Scientist: A phenylalanine sits on a helix in this site, among mostly charged and polar neighbours. It belongs to our target, a YdcH family protein from Thiotrichales, and the binder is a nanobody.

Target sequence: MFGESHDLAIEFPEYKERIHDLKMHDRHFAKLYDEHSEVDAQLHRIEQGIEVHADEFVETLKLRRLHLKDEMYGLIKQAAA

Starting nanobody: QVQLVESGGGLVQPGGSLRLSCAASGFLSRVSILSWVRQAPGEGFEWVSSIFRDGVSVDGDSAKGRFTTSRDDAKNTLYLQMSNLQPEDTGVYYCATGAPLSRDDPSSSWGQGTQVTVSS

Folding the sequences together gives this model.
């Protein structure tokens, strides 16, 4: 059950160690990571056909997932500098 | 484990207003998606609205322009302000974690519901 993973470490393998470090030591990053996981899980259920939701709700979830990824990516780049 | 209890339902005339509350027994700030879901007699569940941790909300078609969803994580409470209520809004209103459309979903917590009746 691993088809569409949106895990940040999978998408940015060159930052895998930095991502792990931030998850363990930065409370703000950890909250963003957790929220991303919750949103992604909801989208996964919709994409599997388990739940049917209005298009606007689905699009909002996708935008939030993207926003969370972008914010975390910015934090990863700052920490790598 | 979040336990949820809805309140604020009642009988109201068409065009009236109600404010529903959903009290949580856990830290609501740990829950990123909260939703209001309703069920009219003899019907399935209808998604009403969802709200994210940052306060951004998304309304279902039945709620747009009439209902406002908010959360106060310091008070562990989710709110639904309803206005211009109509008879078709009658039903049991539930709060839930995530955005479930079935009580069979083990990943979501549901309250027991509060009855809203709109009748002249």
């Amino acid at each position: 059950m691993f088809g569409e993973s949106h895990d940040l470490a999978i998408e940015f393998p060159e930052y895998k160690e930095r991502i792990h470090d931030l998850k363990m030591h930065d409370r703000h990053f950890a909250k963003l990571y957790d929220e991303h996981s919750e949103v992604d899980a909801q989208l996964h259920r919709i994409e599997q056909g388990i739940e049917v939701h209005a298009d606007e709700f689905v699009e909002t979830l996708k935008l939030r997932r993207l926003h969370l990824k972008d914010e975390m990516y910015g934090l990863i780049k700052q920490a790598a500098a | 484990q979040v336990q949820l209890v809805e309140s604020g339902g009642g009988l109201v005339q068409p065009g009236g207003s109600l404010r529903l509350s959903c009290a949580a027994s856990g830290f609501l700030s740990r829950v990123s998606i909260l939703s209001w879901v309703r069920q009219a007699p003899g019907e399935g569940f209808e998604w009403v609205s969802s709200i994210f941790r940052d306060g951004v909300s998304v309304d279902g078609d039945s709620a747009k322009g009439r209902f406002t969803t908010s959360r106060d994580d310091a008070k562990n409470t989710l709110y639904l302000q309803m206005s211009n209520l109509q008879p078709e809004d009658t039903g049991v209103y539930y709060c839930a974690t995530g955005a479930p459309l079935s009580r069979d979903d083990p990943s979501s917590s549901w309250g027991q519901g509060t009855q809203v009746t709109v009748s002249s």

Numbering is sequential along each chain, not by an antibody scheme. How does the nanobody sit?

Colleague: Every structure and outcome here is a computed prediction, with nothing measured at the bench. Its Trp47, Ser50, Val58 and Ala99 surround that phenylalanine, the target's Phe57. CDR1 faces the target's Glu35, Glu38 and Val39, CDR2 reaches Arg64, and CDR3 meets Gln42 and His53. Each round is compared with the baseline, the best design so far.

Scientist: Does Ser50Arg, in CDR2, favour or disfavour binding?

Colleague: It is predicted to disfavour binding. Ser50 rests against the target's Phe57, whereas the arginine version has no reliable pose. A long, charged side chain probably doesn't fit there.

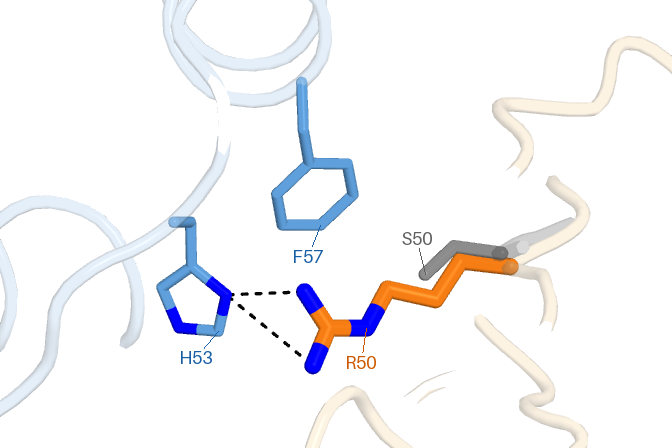
Ser50Arg by the target's His53 and Phe57, with the old side chain gray, the new one orange and target residues blue. Only one of the repeated predictions is pictured each time, with dashes for its possible hydrogen bonds; the description keeps to bonds found in a majority of the models.

Scientist: Does Ser32Asn+Ile33Tyr+Ser50Thr make a better binder?

Colleague: Yes, a far better one by prediction, and it becomes the baseline. In CDR1, Asn32 keeps serine's contact with the target's Glu35 and a hydrogen bond to Glu38, and adds one to Asp34. Tyr33 touches Val39 as isoleucine does, but also lies against Glu38 and hydrogen-bonds to Gln42. Thr50 stays on Phe57, while the binder's Asp105 loses its salt bridge to Arg45. The added hydrogen bonds plausibly suit this polar helix, though no single substitution can take the credit.

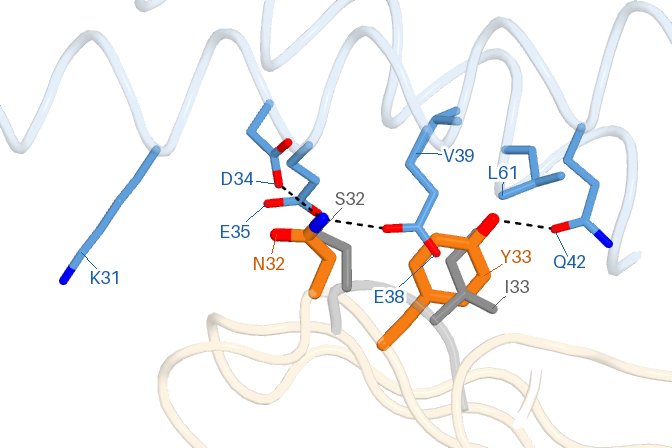
Ser32Asn and Ile33Tyr with the target's Asp34, Glu35, Glu38, Val39 and Gln42.

Scientist: Which way, if any, does Asn32Ala+Val56Arg+Ser57Thr move binding?

Colleague: Sharply downward, in the prediction. Ala32 touches the target's Glu35 and Glu38 but cannot make asparagine's hydrogen bonds. In CDR2, Val56 grazes the target's Arg64, while neither Arg56 nor either residue at 57 holds a contact. The lost bonds are a likely cause, but aren't tested alone.

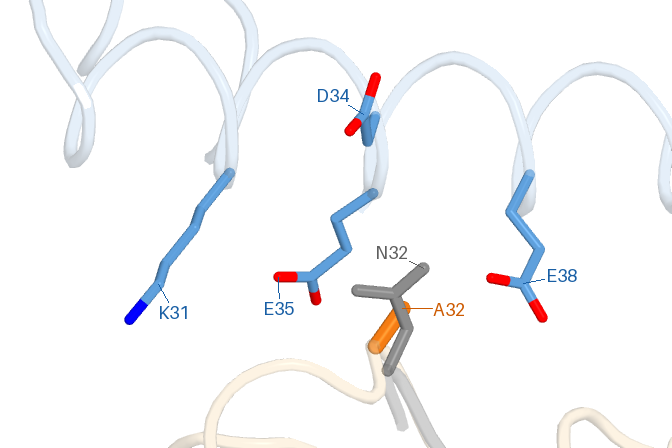
Asn32Ala by the target's Lys31, Asp34, Glu35 and Glu38.

Scientist: Is binding impaired by Asn32Val+Tyr33Val+Ala99Val?

Colleague: Yes, the model has it severely impaired, with no dependable pose. Valines lack the side-chain groups that bond to the target's Asp34, Glu38 and Gln42. CDR3's Ala99 touches Phe57 and bonds to Gln42 through its backbone, so branching there may also cause crowding.

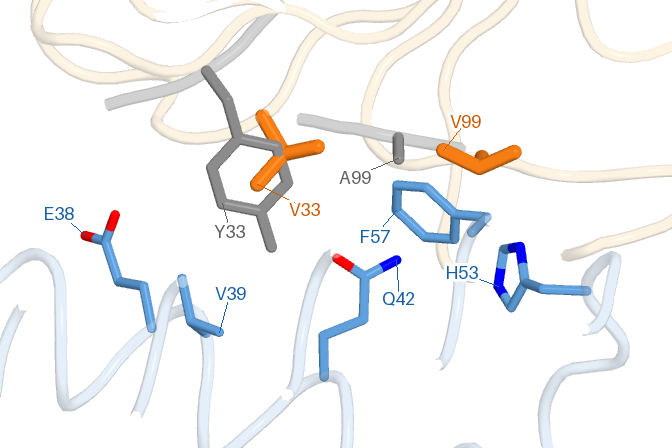
Ala99Val and Tyr33Val with the target's Glu38, Val39, Gln42, His53 and Phe57.

Scientist: Does Leu101Val, in CDR3, help or hurt?

Colleague: It is predicted to help, and joins the baseline. Leucine touches the target's His53, and valine touches both His53 and Glu51. The shorter side chain may nestle more closely against that target loop.

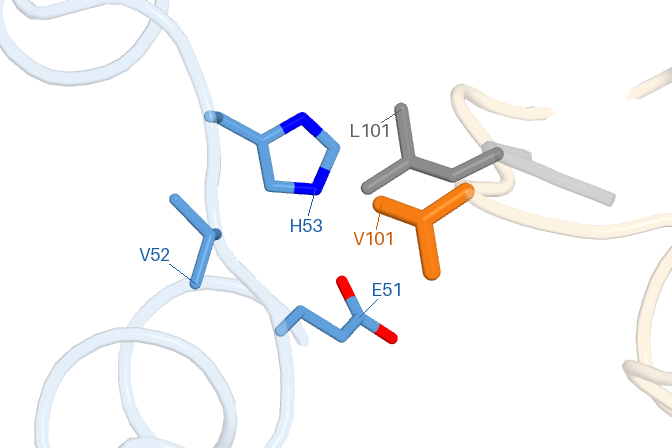
Leu101Val beside the target's Glu51, Val52 and His53.

Scientist: How does binding shift with Tyr33Phe+Thr50Asp+Val58Ile?

Colleague: It is expected to weaken greatly, and no convincing pose emerges. Phe33 lacks the hydroxyl that bonds to the target's Gln42, and Asp50 would put a charge against Phe57. Ile58 adds bulk where valine meets the target's Glu56, Phe57 and Thr60. Any of these could be responsible.

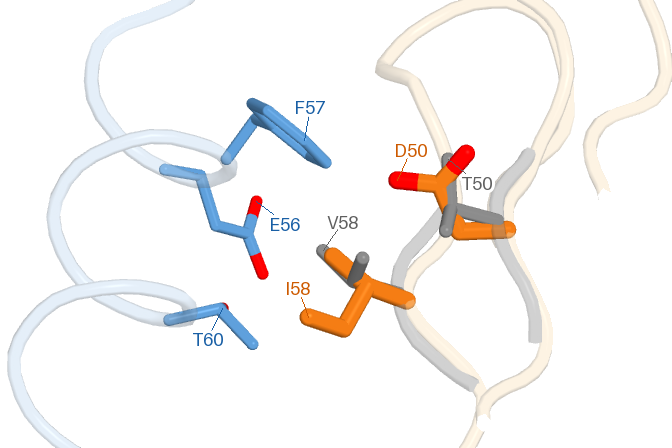
Val58Ile and Thr50Asp laid onto the baseline's pose, near the target's Glu56, Phe57 and Thr60.

Scientist: What does Leu28Ile+Asn32Ser+Thr50Ser do for binding?

Colleague: The prediction strongly disfavours it, leaving the pose uncertain. CDR1's Leu28 has no stable contact to lose. The serines undo two earlier substitutions, removing the amide that reaches the target's Asp34 and a methyl beside Phe57. This suggests that keeping Tyr33 is not enough.

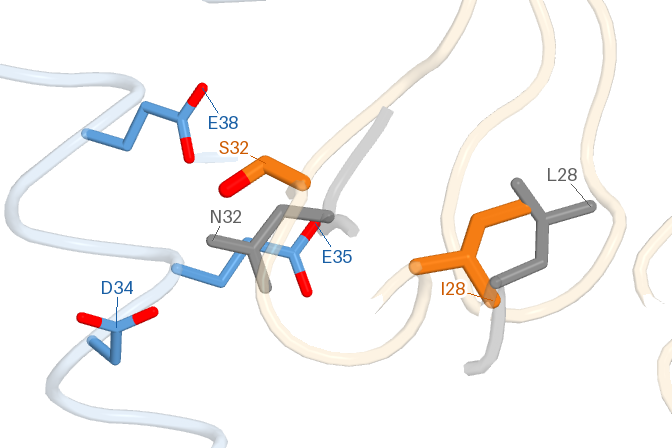
Asn32Ser and Leu28Ile laid onto the baseline's pose, with the target's Asp34, Glu35 and Glu38.

Scientist: Is the Phe52His version, altered in CDR2, a better binder than the baseline?

Colleague: No, it is predicted to be much poorer, with no settled pose. Phe52 lies against the target's Thr60, Leu61 and Arg64. Histidine's smaller, more polar ring probably covers that patch badly, since even arginine offers a nonpolar stem.

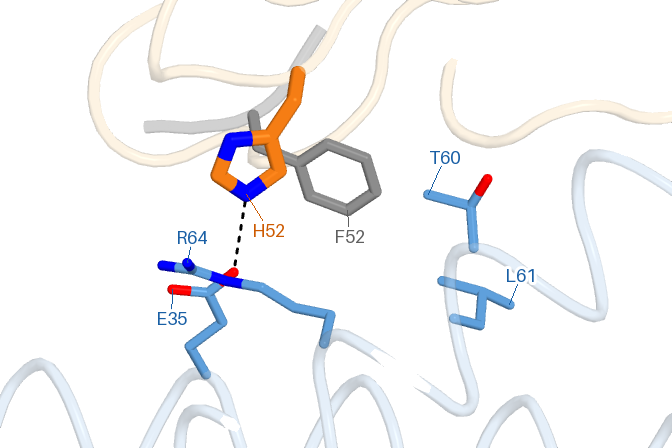
Phe52His with the target's Glu35, Thr60, Leu61 and Arg64.

Scientist: In what direction does Val31Ile+Asp59Ser take binding?

Colleague: Upward, by prediction, and both substitutions enter the baseline. Position 31 in CDR1 has no lasting contact either way, and position 59 in CDR2 only brushes the target's Glu56. The contacts don't explain the gain, though removing a negative charge near that glutamate might contribute.

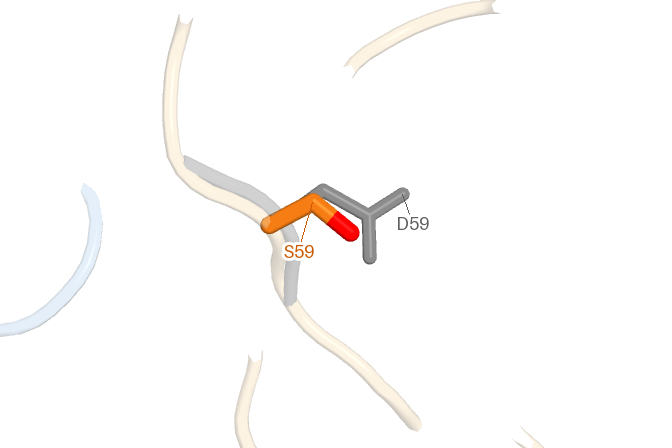
Asp59Ser, with no target residue close enough to be drawn.

Scientist: Does Phe52Trp+Val56Glu+Gly98Phe impair binding?

Colleague: Yes, heavily, according to the model. Trp52 keeps the target's Leu61 and Arg64 but loses Thr60, and the binder's new Glu56 holds no contact. In CDR3, Phe98 presses on Glu38 and Gln42, where glycine hardly reaches Glu38. The binder's Asn32 and Tyr33 gain contacts, but Trp47 leaves the target's Ala54, and both Val58 and the salt-bridging Lys64 leave the target's Glu56. The bulkier rings may tilt the nanobody away from that end of the site.

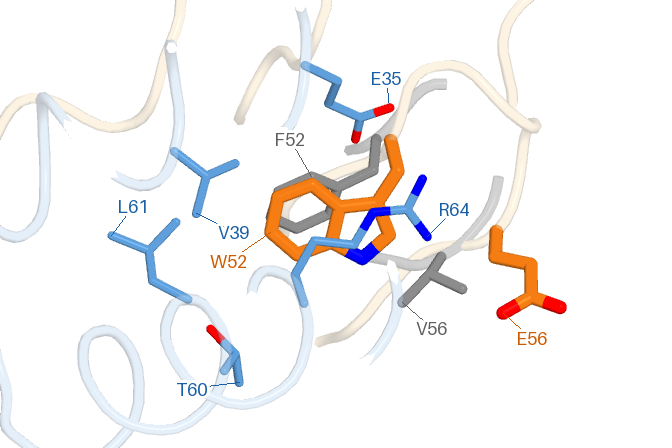
Phe52Trp and Val56Glu with the target's Glu35, Val39, Thr60, Leu61 and Arg64.

Scientist: Is Thr50Asn a help or a hindrance?

Colleague: A large hindrance to predicted binding. Both residues touch the target's Phe57, so the contacts alone don't explain it. Threonine's methyl may suit the ring better than a polar amide does.

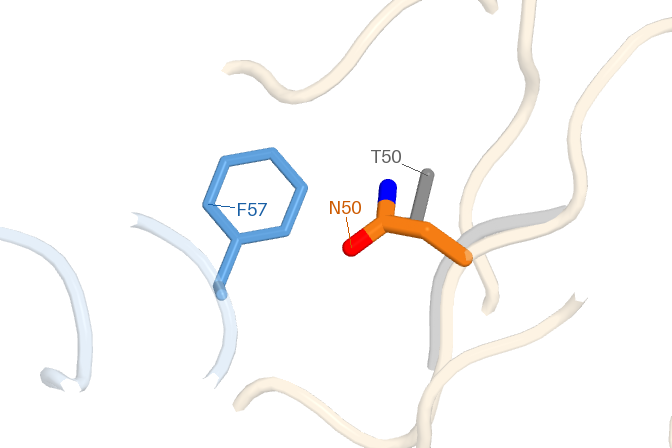
Thr50Asn against the target's Phe57.

Scientist: What happens to binding if the nanobody takes on Tyr33Ser+Phe52Lys?

Colleague: It is expected to weaken drastically, with no trustworthy pose. Ser33 is probably too short to span the target's Glu38, Val39 and Gln42. Lys52 replaces the ring on Thr60 and Leu61 and would bring a positive charge toward Arg64.

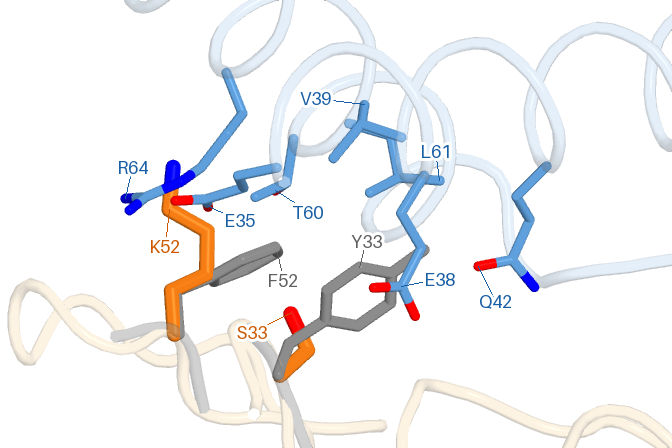
Phe52Lys and Tyr33Ser laid onto the baseline's pose, with the target's Glu38, Val39, Gln42, Thr60, Leu61 and Arg64.

Scientist: Is binding favoured or disfavoured by Tyr33Arg+Thr50Asn?

Colleague: Strongly disfavoured in the prediction, and the pose is unresolved. Arginine might seem suited to the target's Glu38, but it gives up the ring that also covers Val39. Since Asn50 beside Phe57 is costly by itself, we can't judge Arg33 separately.

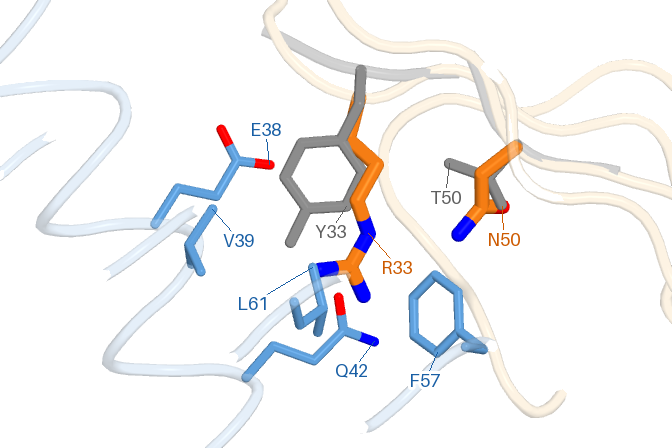
Tyr33Arg and Thr50Asn laid onto the baseline's pose, with the target's Glu38, Val39, Gln42, Phe57 and Leu61.

Scientist: Does Ser57Thr alone give a better binder?

Colleague: No, the two are predicted to be on par, so the baseline stands. Neither side chain holds on to the target. That points to Asn32Ala or Val56Arg for the earlier drop in which Ser57Thr takes part.

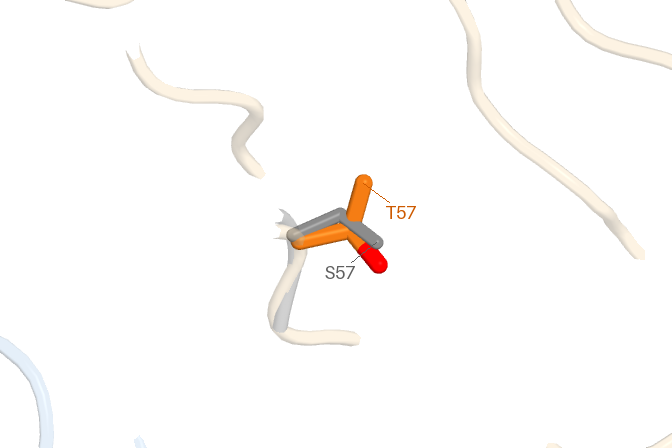
Ser57Thr, with no target residue near enough to appear.

Scientist: Which way does Ser57Thr+Ser108Ala move binding?

Colleague: Predicted binding stays about where it is, and neither substitution is kept. Position 108 in CDR3, like 57, makes no regular contact before or after. The binder's Asp61 no longer sits near the like-charged Glu56 of the target, without evident benefit.

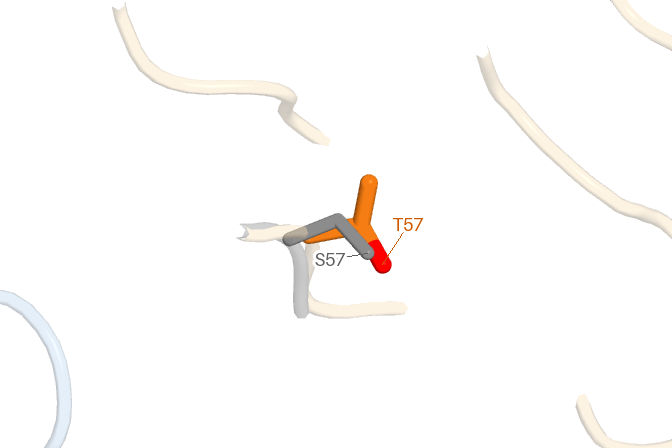
Ser57Thr, without any target residue in drawing range.

Scientist: Is binding impaired by Thr50Asn+Ser59Tyr+Asp105Ser?

Colleague: Yes, it is modelled as impaired. Asn50 still touches the target's Phe57, and Tyr59, like serine, only skims Glu56. Ser105 removes a negative charge near the target's Glu51, and the binder's Tyr33 picks up Leu61. The drop is milder than with Thr50Asn alone, so the other substitutions may partly compensate.

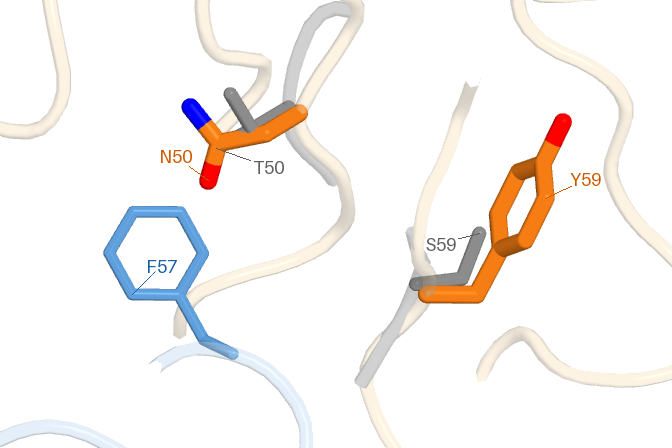
Thr50Asn and Ser59Tyr with the target's Phe57.

Scientist: Does Asp54Glu, in CDR2, help or hurt?

Colleague: Neither, by prediction, so Asp54 stays. Both acids form a salt bridge with the target's Arg64, suggesting that either length will do. The binder's Arg53 gains a bridge to Glu35, without a clear benefit.

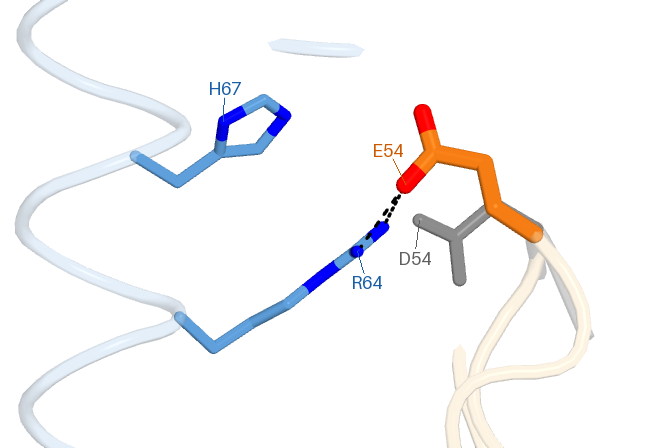
Asp54Glu near the target's Arg64 and His67.

Scientist: Which design comes out best overall?

Colleague: The one carrying Val31Ile+Ser32Asn+Ile33Tyr+Ser50Thr+Asp59Ser+Leu101Val. It is predicted to bind far better than the starting nanobody, and its interface is modelled with confidence.

Final nanobody: QVQLVESGGGLVQPGGSLRLSCAASGFLSRINYLSWVRQAPGEGFEWVSTIFRDGVSVSGDSAKGRFTTSRDDAKNTLYLQMSNLQPEDTGVYYCATGAPVSRDDPSSSWGQGTQVTVSS

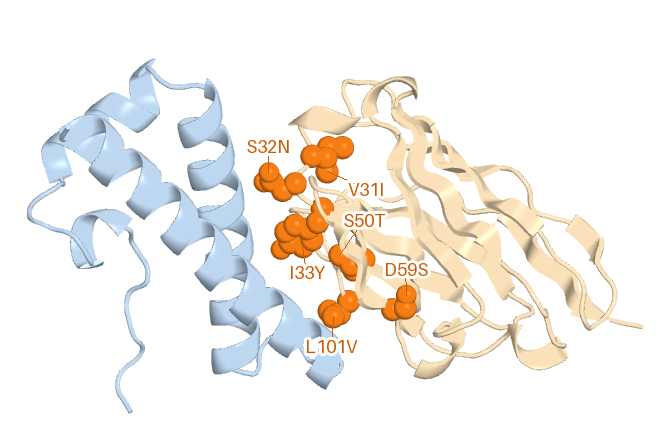
The whole final complex, with the target pale blue, the binder pale orange and side chains that differ from the start as orange spheres.

Scientist: So what does this target want from a binder?

Colleague: The predictions favour a close, uncharged surround for the target's Phe57, made of Trp47, Thr50, Val58 and Ala99. Beside it they favour Phe52 across the target's Thr60, Leu61 and Arg64, and the compact Val101 against Glu51 and His53.

For the target's Asp34, Glu38 and Gln42 they favour neutral hydrogen-bonding side chains, Asn32 and Tyr33, though that evidence comes from combined substitutions. Salt bridges flank the core, from an acid at binder position 54 to the target's Arg64, and from the binder's Lys64 to the target's Glu56. Ile31 and Ser59 are favoured as a pair, for unclear reasons.

The clearest things to avoid, by prediction, are arginine or asparagine at binder position 50 and histidine at 52. Combinations that strip the hydrogen-bonding groups from 32 and 33, or add bulk at 52 and 98, also fare badly, even where they create new contacts.